Engineer: The target is a YchJ-like middle NTF2-like domain-containing protein from Legionellales.

Target sequence: MMCPCCSSKTYDACCKSYLDGKQIPPTAEALMRSRYTAYSLANINYIADTMKEQALEGFDSKDAKAWAEQVQWQKLDVLNSHEQEDRATVEFRAYYVYNGKLQVMQENSVFRRILGRWYYIGTA

Starting binder: MKKEKEKYKKIIKKNIEMLEKFGTKPMVMMYKFFFQKLEEKIDKNELEGIEEELKKLKEKVKKYLIKIVKMNGKYEYLYEVEKLD

Predicted structure:
């Protein structure tokens, strides 16, 4: 099975080790791709474990799971990625189907590396 | 009945607008999804329990928006968020 994150790698060769907790994403882009994959699989524990600061605010795992189960992710395009020291941004466009209609979400996401691990912290 | 539906839809629209203004994209998408589910019920005249569901959802959104506005240092918008119905 090809990885949902559209890296052109298989799931086993891409995001599986991150979602299974066997490896830590080495870059903010790798983290972002793994979070997209986790959403597509409704793996909300991984989503909750990879957020801090602004991103955690108001997050409810039950609500997130109910939402993730109703959304069919179609494609991910990473548009830009910039990383400097312990800060990064990744701009992406995600395509999903809801109620039979194609929708597009674009975000320039902000990440920080804390104690060697990248976390999603909010929107730029 | 028509006035009640219009009232609910107006509340939903305003909450989504505030979410889009201040929320992170994932949170906006998630809350917008739940508001849209309520709107679908309203459109079908399935109004049993709608007022309570809407009350619960908008209180979650209001608490979220107050905190996110404060965390971002945007205190000039706090009054607007606190007035959210």
């Amino acid at each position: 099975m090809m990885c949902p994150c559209c890296s052109s790698k298989t799931y086993d060769a891409c995001c599986k080790s991150y979602l299974d907790g066997k490896q830590i994403p080495p870059t903010a882009e790798a983290l972002m791709r793994s979070r997209y994959t986790a959403y597509s699989l409704a793996n909300i524990n991984y989503i909750a474990d990879t957020m801090k600061e602004q991103a955690l605010e108001g997050f409810d795992s039950k609500d997130a799971k109910a939402w993730a189960e109703q959304v069919q992710w179609q494609k991910l395009d990473v548009l830009n990625s910039h990383e400097q020291e312990d800060r990064a941004t990744v701009e992406f466009r995600a395509y999903y189907v809801y109620n039979g209609k194609l929708q597009v979400m674009q975000e320039n996401s902000v990440f920080r590396r804390i104690l060697g691990r990248w976390y999603y912290i909010g929107t730029a | 009945m028509k006035k009640e539906k219009e009232k609910y839809k107006k509340i939903i629209k305003k909450n989504i607008e505030m979410l889009e203004k201040f929320g992170t994209k994932p949170m906006v998408m998630m809350y917008k999804f739940f508001f849209q589910k309520l709107e679908e019920k309203i459109d079908k005249n399935e109004l049993e329990g709608i007022e309570e569901e809407l009350k619960k959802l908008k209180e979650k959104v209001k608490k979220y928006l107050i905190k996110i506005v404060k965390m971002n240092g945007k205190y000039e918008y706090l009054y607007e968020v606190e007035k959210l119905d």

Analyst: Every structure and every change in binding here is computed, not measured.

Engineer: The first step is M30Y. In the binder's second helix, M30 rests against target D63, A64 and W67. Does binding go down?

Analyst: Yes, predicted binding goes down, so the starting design remains the reference. The variant cannot be placed reliably on the target. A rigid ring may fit beside W67 less easily than a flexible chain.

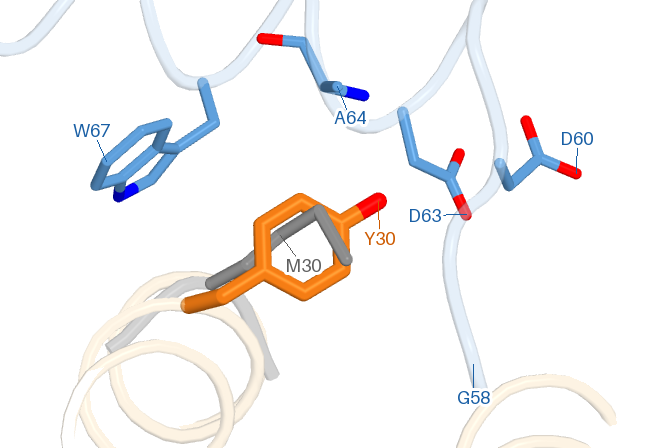
M30Y, with the old side chain in gray, the new one in orange, and target G58, D60, D63, A64 and W67 in blue. Only one of the repeated predictions is pictured each time, with dashes for its possible hydrogen bonds; the text follows the consensus of the predictions, so the two can differ.

Engineer: One turn along, binder F34 lies against target D63 and A66. Is binding better after F34W, or not?

Analyst: Not better; it is predicted to be about unchanged, and F34 stays. Tryptophan meets the same residues while binder M30 loses touch with D63, so the larger ring seems to add little.

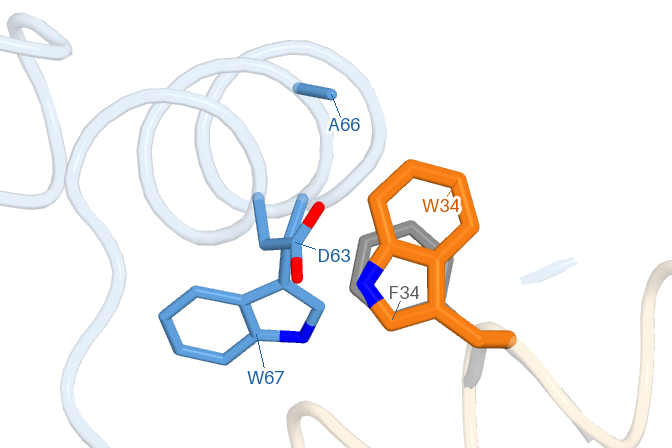
F34W beside target D63, A66 and W67.

Engineer: Binder Y31 grazes target G58, and K60, in the binder's third helix, forms a salt bridge with target D63. Is Y31T+K60Y going to bind worse?

Analyst: Yes, worse in the prediction, and the pair is dropped. No dependable binding mode emerges. Losing the charge pair is a plausible cause, though the two substitutions cannot be separated.

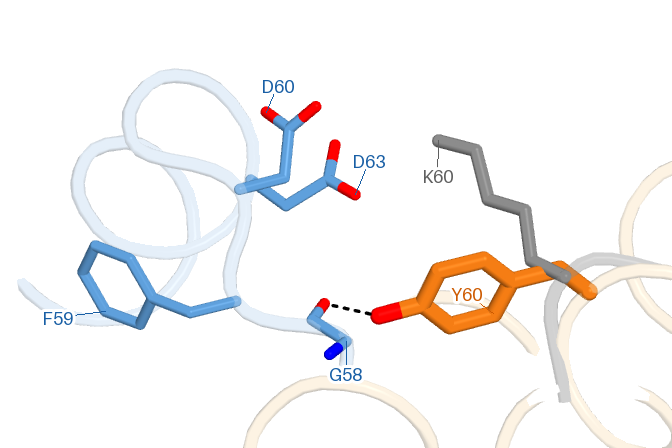
K60Y near target G58, F59, D60 and D63.

Engineer: Binder P26 sits against target Y120, while binder Q36 only brushes target Y98. Is P26G+Q36M favourable for binding?

Analyst: It is computed to be neutral, so the reference holds. G26 gives up Y120 and just skims target M105 and E107, whereas M36 settles against Y98. A loss and a gain may cancel, or both may be small.

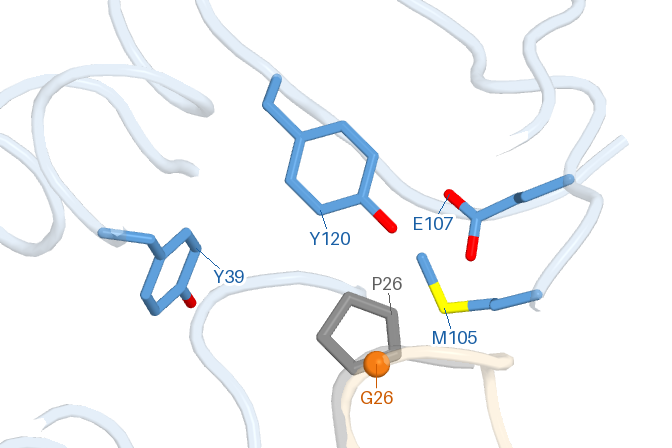
P26G among target Y39, M105, E107 and Y120.

Engineer: Binder F33 nestles among target W67, Q70 and Y98. Is F33M predicted to bind more strongly?

Analyst: No, it appears comparable, and F33 stays. Methionine keeps those partners, binder K37 gains a hydrogen bond to Q70, and binder M27 loses target F59. Another large hydrophobic side chain can apparently stand in for the ring.

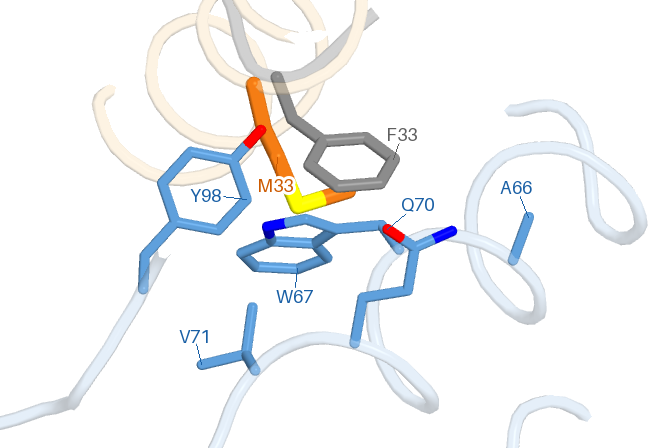
F33M with target A66, W67, Q70, V71 and Y98.

Engineer: Early in the second helix, binder M27 contacts G58 and F59 in a target loop. After M27Q, does binding go down?

Analyst: No, predicted binding goes up instead, and this becomes the reference. Glutamine stays against G58 and hydrogen-bonds to its backbone, and binder Y64 also reaches G58. Exposed loop backbone probably suits an amide better than methionine, a poor hydrogen-bonding partner.

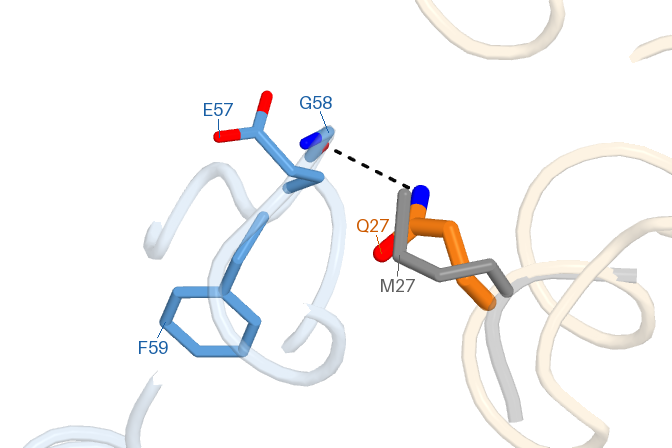
M27Q beside target E57, G58 and F59.

Engineer: Binder K25 lies across target M105 and E107, with a backbone hydrogen bond to target T123, and binder K60 pairs with target D63. Is binding better after K25Q+K60H?

Analyst: No, it is predicted to be far worse, and both lysines stay. The variant has no trustworthy placement. Both substitutions remove positive charge near acidic target residues, which may explain the drop.

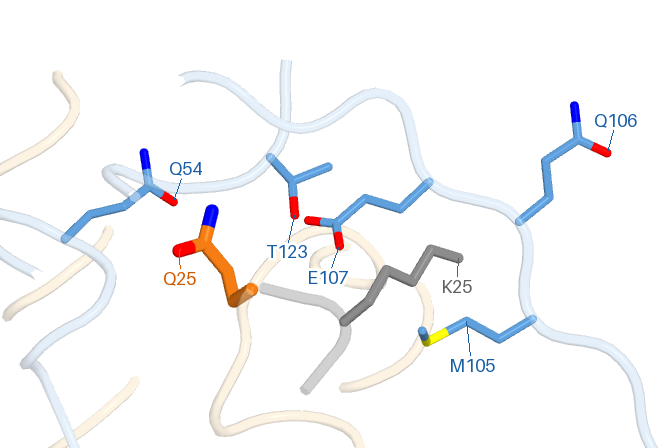
K25Q, laid onto the earlier design's pose, with target Q54, M105, Q106, E107 and T123.

Engineer: F33M+K60N alters the binder's ring beside target W67, Q70 and Y98, and its salt bridge to D63. Will it bind worse?

Analyst: Yes, far worse by prediction, so it is set aside. Its position on the target is uncertain. F33M alone is tolerated in the starting design, so suspicion falls on K60N, whose short, neutral side chain cannot form the bridge.

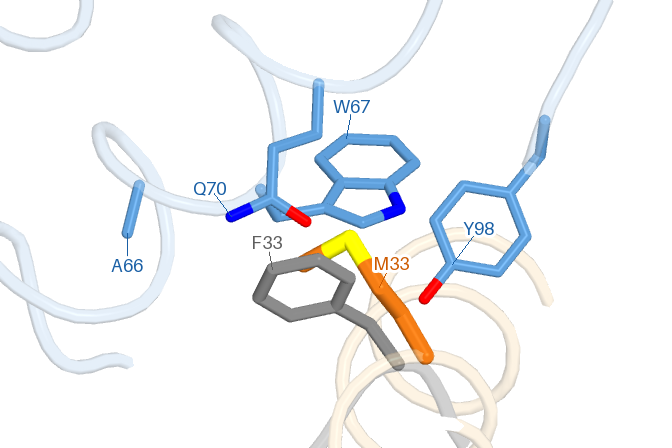
F33M near target A66, W67, Q70 and Y98.

Engineer: Binder K25 meets target M105, E107 and T123, and binder F34 leans on target D63. Could you say whether K25H+F34Y is favourable?

Analyst: It is computed to be strongly unfavourable and is not kept. No convincing complex forms. Histidine lacks lysine's reach and most of its charge, and tyrosine adds a hydroxyl to accommodate; either could contribute.

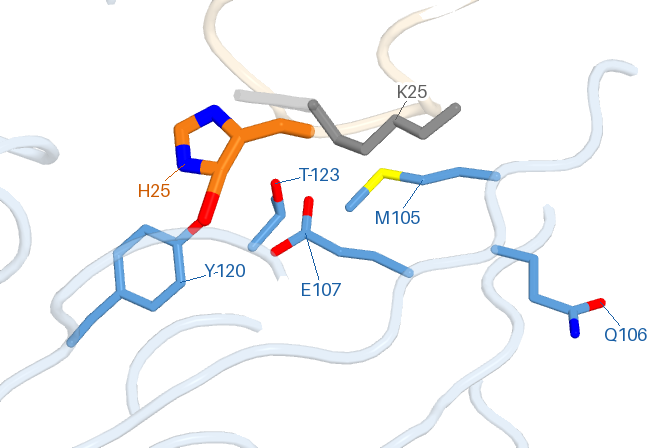
K25H with target M105, Q106, E107, Y120 and T123.

Engineer: Is F33S+K60L predicted to bind more strongly? It replaces the ring among target W67, Q70 and Y98, and the lysine paired with target D63.

Analyst: No, it appears to bind far more weakly, and the reference stands. The new contacts cannot be read reliably. Serine presumably leaves the aromatic patch uncovered, while leucine offers D63 no charge.

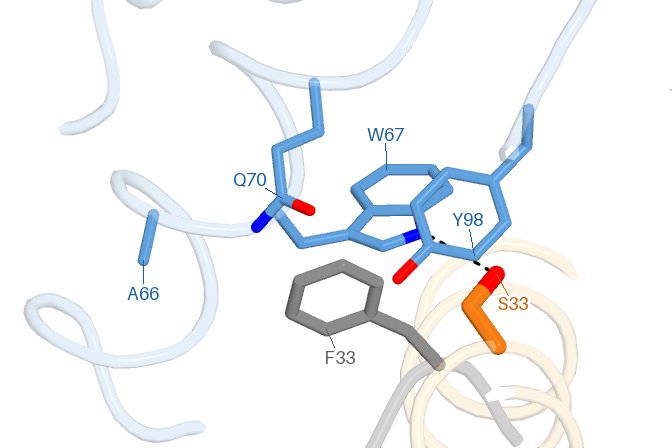
F33S beside target A66, W67, Q70 and Y98.

Engineer: Binder Q27 bonds to the backbone of target G58, and binder F33 covers that same aromatic patch. After Q27S+F33R, does binding go down?

Analyst: Yes, predicted binding falls steeply, and neither is retained. The binder finds no well-defined position. Serine may be too short to reach the loop, and arginine brings a charge where hydrophobic side chains fit.

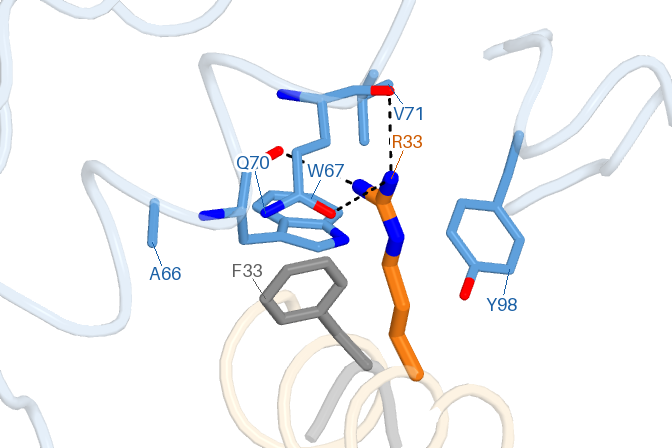
F33R among target A66, W67, Q70, V71 and Y98.

Engineer: In the third helix, binder M71 spans target E53, Q54 and E57. Is binding better after M71Q, or not?

Analyst: Not better; it is predicted to be worse, so M71 stays. Glutamine hydrogen-bonds to E57 but lets go of E53 and Q54. The bond apparently does not repay the loss of broader packing.

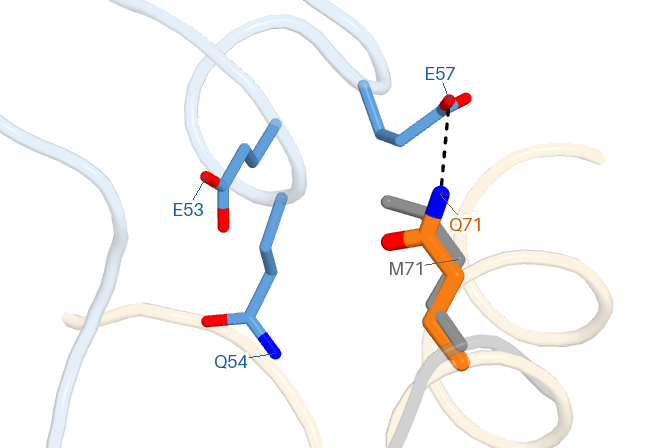
M71Q with target E53, Q54 and E57.

Engineer: Binder Y31 makes only glancing contact with target G58. Is Y31S going to bind worse?

Analyst: No, it is expected to bind better, and it becomes the reference. Serine has no lasting target contact, but its neighbours shift. Binder F22 gains a backbone hydrogen bond to target Q54, and binder T24 meets target Y120 and T123. Meanwhile binder K25 and Q27 lose their hydrogen bonds, and binder P26 leaves Y120. These mixed changes do not clearly explain the gain.

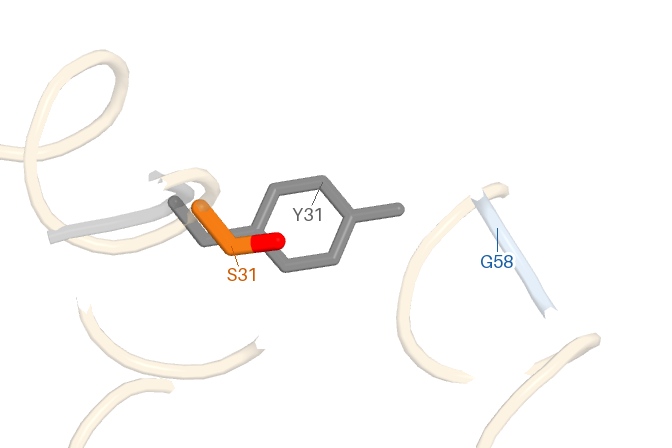
Y31S near target G58.

Engineer: Binder M29 sits among target W67, W73, Y96 and M105, and binder Q36 hardly reaches target Y98. Is M29E+Q36M a favourable change?

Analyst: Yes, favourable in the prediction, and both enter the reference. E29 loses W73 but keeps the other partners and hydrogen-bonds to Y96. M36 rests on Y98, which also gains a hydrogen bond from binder E40. Glutamate may preserve packing with its stem while its tip engages the tyrosine, but neither substitution can take the credit alone.

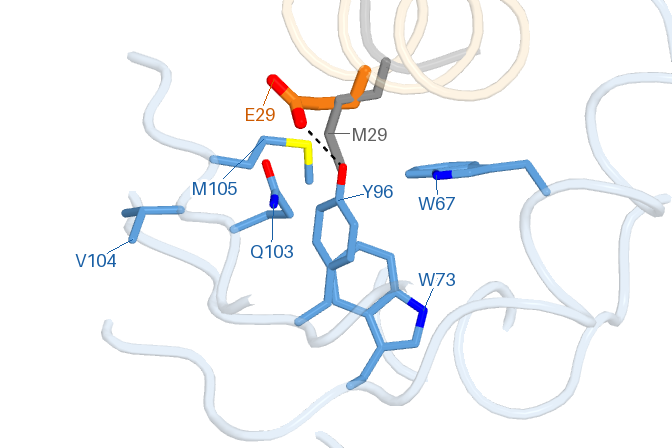
M29E among target W67, W73, Y96, Q103, V104 and M105.

Engineer: Binder E40 hydrogen-bonds to target Y98 and N99, while Y79, in the binder's fourth helix, has no stable target contact. Is E40D+Y79E predicted to bind more strongly?

Analyst: Yes, it appears to, and both are carried forward. D40 keeps the bonds and E79 stays off the interface. Binder F33 now reaches target V71, and binder K37 bonds to target Q70 and lies against Y98. The shorter acid might draw the helix closer, though an indirect effect of Y79E is also possible.

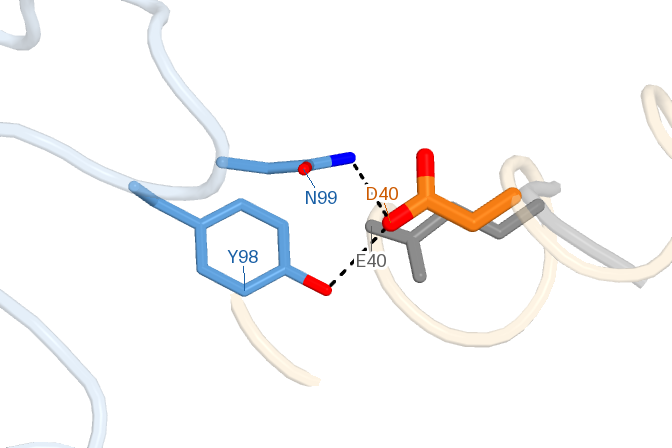
E40D beside target Y98 and N99.

Engineer: Binder M30 now touches target Y39, F59, A64 and W67, and binder F34 touches target D63. After M30Y+F34K, does binding go down?

Analyst: Yes, modelled binding goes down, and the pair is discarded. Y30 hydrogen-bonds to the target backbone at G58 and D60, and K34 forms a salt bridge with D63. However, binder P26 shifts from target M105 and Y120 to Y39 and W67, and binder Q27 loses the G58 bond it has regained in the reference. The new contacts may come at the price of displacing the start of the helix.

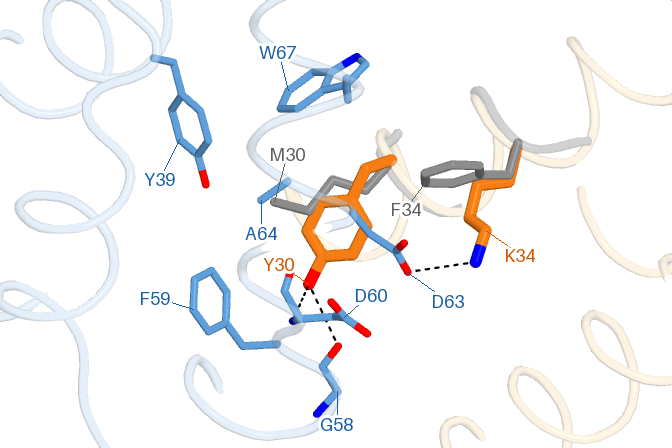
M30Y+F34K with target Y39, G58, F59, D60, D63, A64 and W67.

Engineer: Binder E29 contacts target W67, Y96 and M105, and binder K60 now bridges to target D60 and D63. Is binding better after E29G+K60G?

Analyst: No, it is predicted to be much worse, leaving the reference unchanged. There is no credible bound arrangement. The glycines strip away packing, a hydrogen bond and charge pairing, and may also loosen both helices.

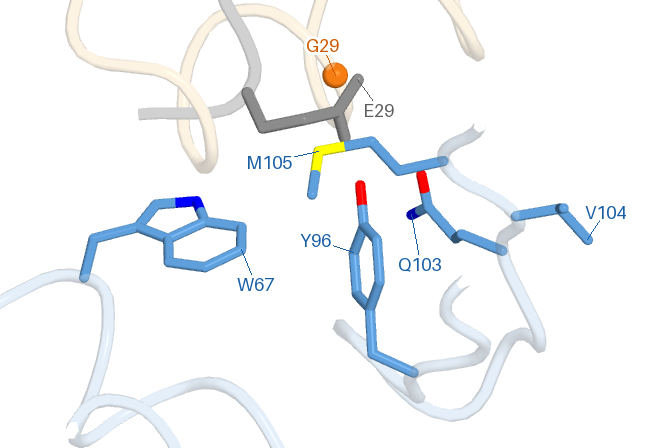
E29G near target W67, Y96, Q103, V104 and M105.

Engineer: Binder M30 lies against target Y39, F59, A64 and W67, while binder S31 has no regular partner. Will M30Q+S31Y bind worse?

Analyst: No, better by prediction, and it becomes the reference. Q30 keeps only A64 and W67, the restored Y31 brushes target G58, and binder K60 loses its bridge to target D60. The contacts do not account for the improvement. Glutamine may offer methionine's slim shape with more polarity near an acidic surface, but its effect is not isolated.

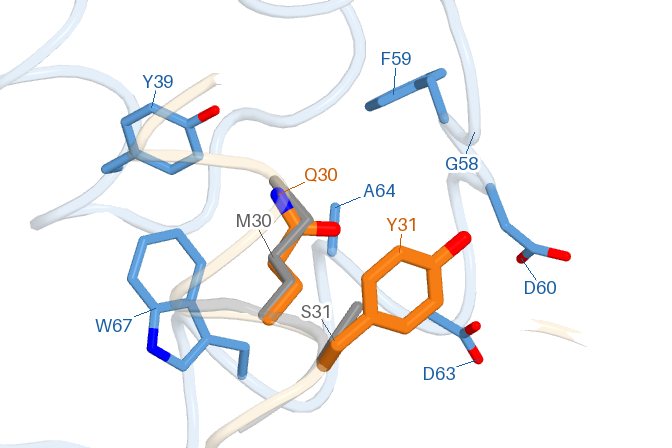
M30Q+S31Y among target Y39, G58, F59, D60, D63, A64 and W67.

Engineer: Binder F34 still rests on target D63. Is F34Y alone favourable for binding?

Analyst: No, it is computed to be unfavourable, and F34 stays. Tyrosine keeps the contact and adds a hydrogen bond to D63, but binder F33 loses target V71. Satisfying the hydroxyl may nudge the neighbouring ring out of place.

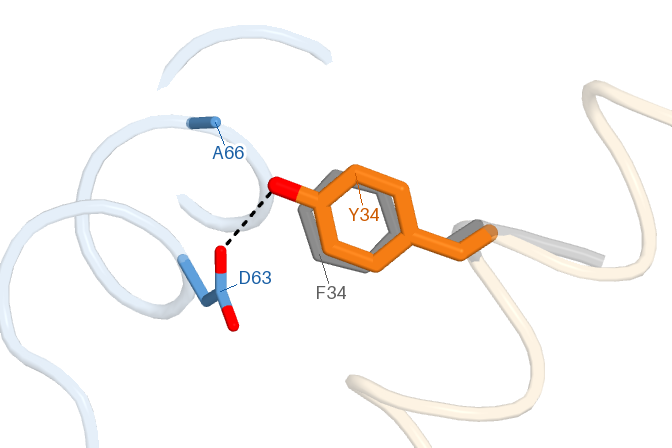
F34Y beside target D63 and A66.

Engineer: Which design comes out best overall?

Analyst: The one carrying M27Q+M29E+M30Q+Q36M+E40D+Y79E, with position 31 back at tyrosine. It is predicted to bind far better than the start, with a confidently modelled interface.

Final binder: MKKEKEKYKKIIKKNIEMLEKFGTKPQVEQYKFFFMKLEDKIDKNELEGIEEELKKLKEKVKKYLIKIVKMNGKYEYLEEVEKLD

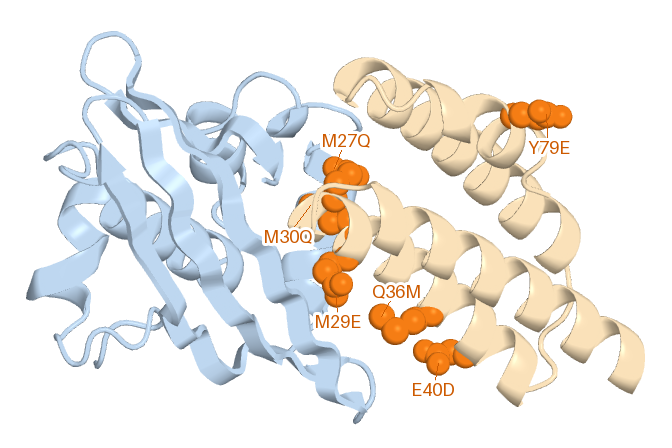
The whole final complex, with the target pale blue, the binder pale orange, and side chains that differ from the start as orange spheres.

Engineer: What does this target want from a binder?

Analyst: The predictions favour a second helix that covers target W67, Y96, Y98 and M105. On the binder, that means a large hydrophobic residue at 33, phenylalanine or tryptophan at 34, and glutamine at 27 facing the target's G58 backbone. They also favour glutamate at 29 for Y96, slim glutamine at 30 beside W67, methionine at 36 on Y98, and aspartate at 40 for target Y98 and N99, although each arrives with a second substitution.

Facing the target's acidic residues, the favoured designs keep binder K25 beside E107 and binder K60 paired with D63. Every variant replacing either lysine fares worse, always with another change alongside. Binder M71 supplies packing on target Q54 and E57, supported by binder Y64, K67 and I68, which are never varied.

The predictions argue against tyrosine at binder 30 or 34, glutamine at 71 and, from paired substitutions only, serine or arginine at 33 and glycine at 29 or 60. They give little reason to add a hydrogen bond at the expense of established packing: M71Q and F34Y each gain one, and both are predicted to bind more weakly.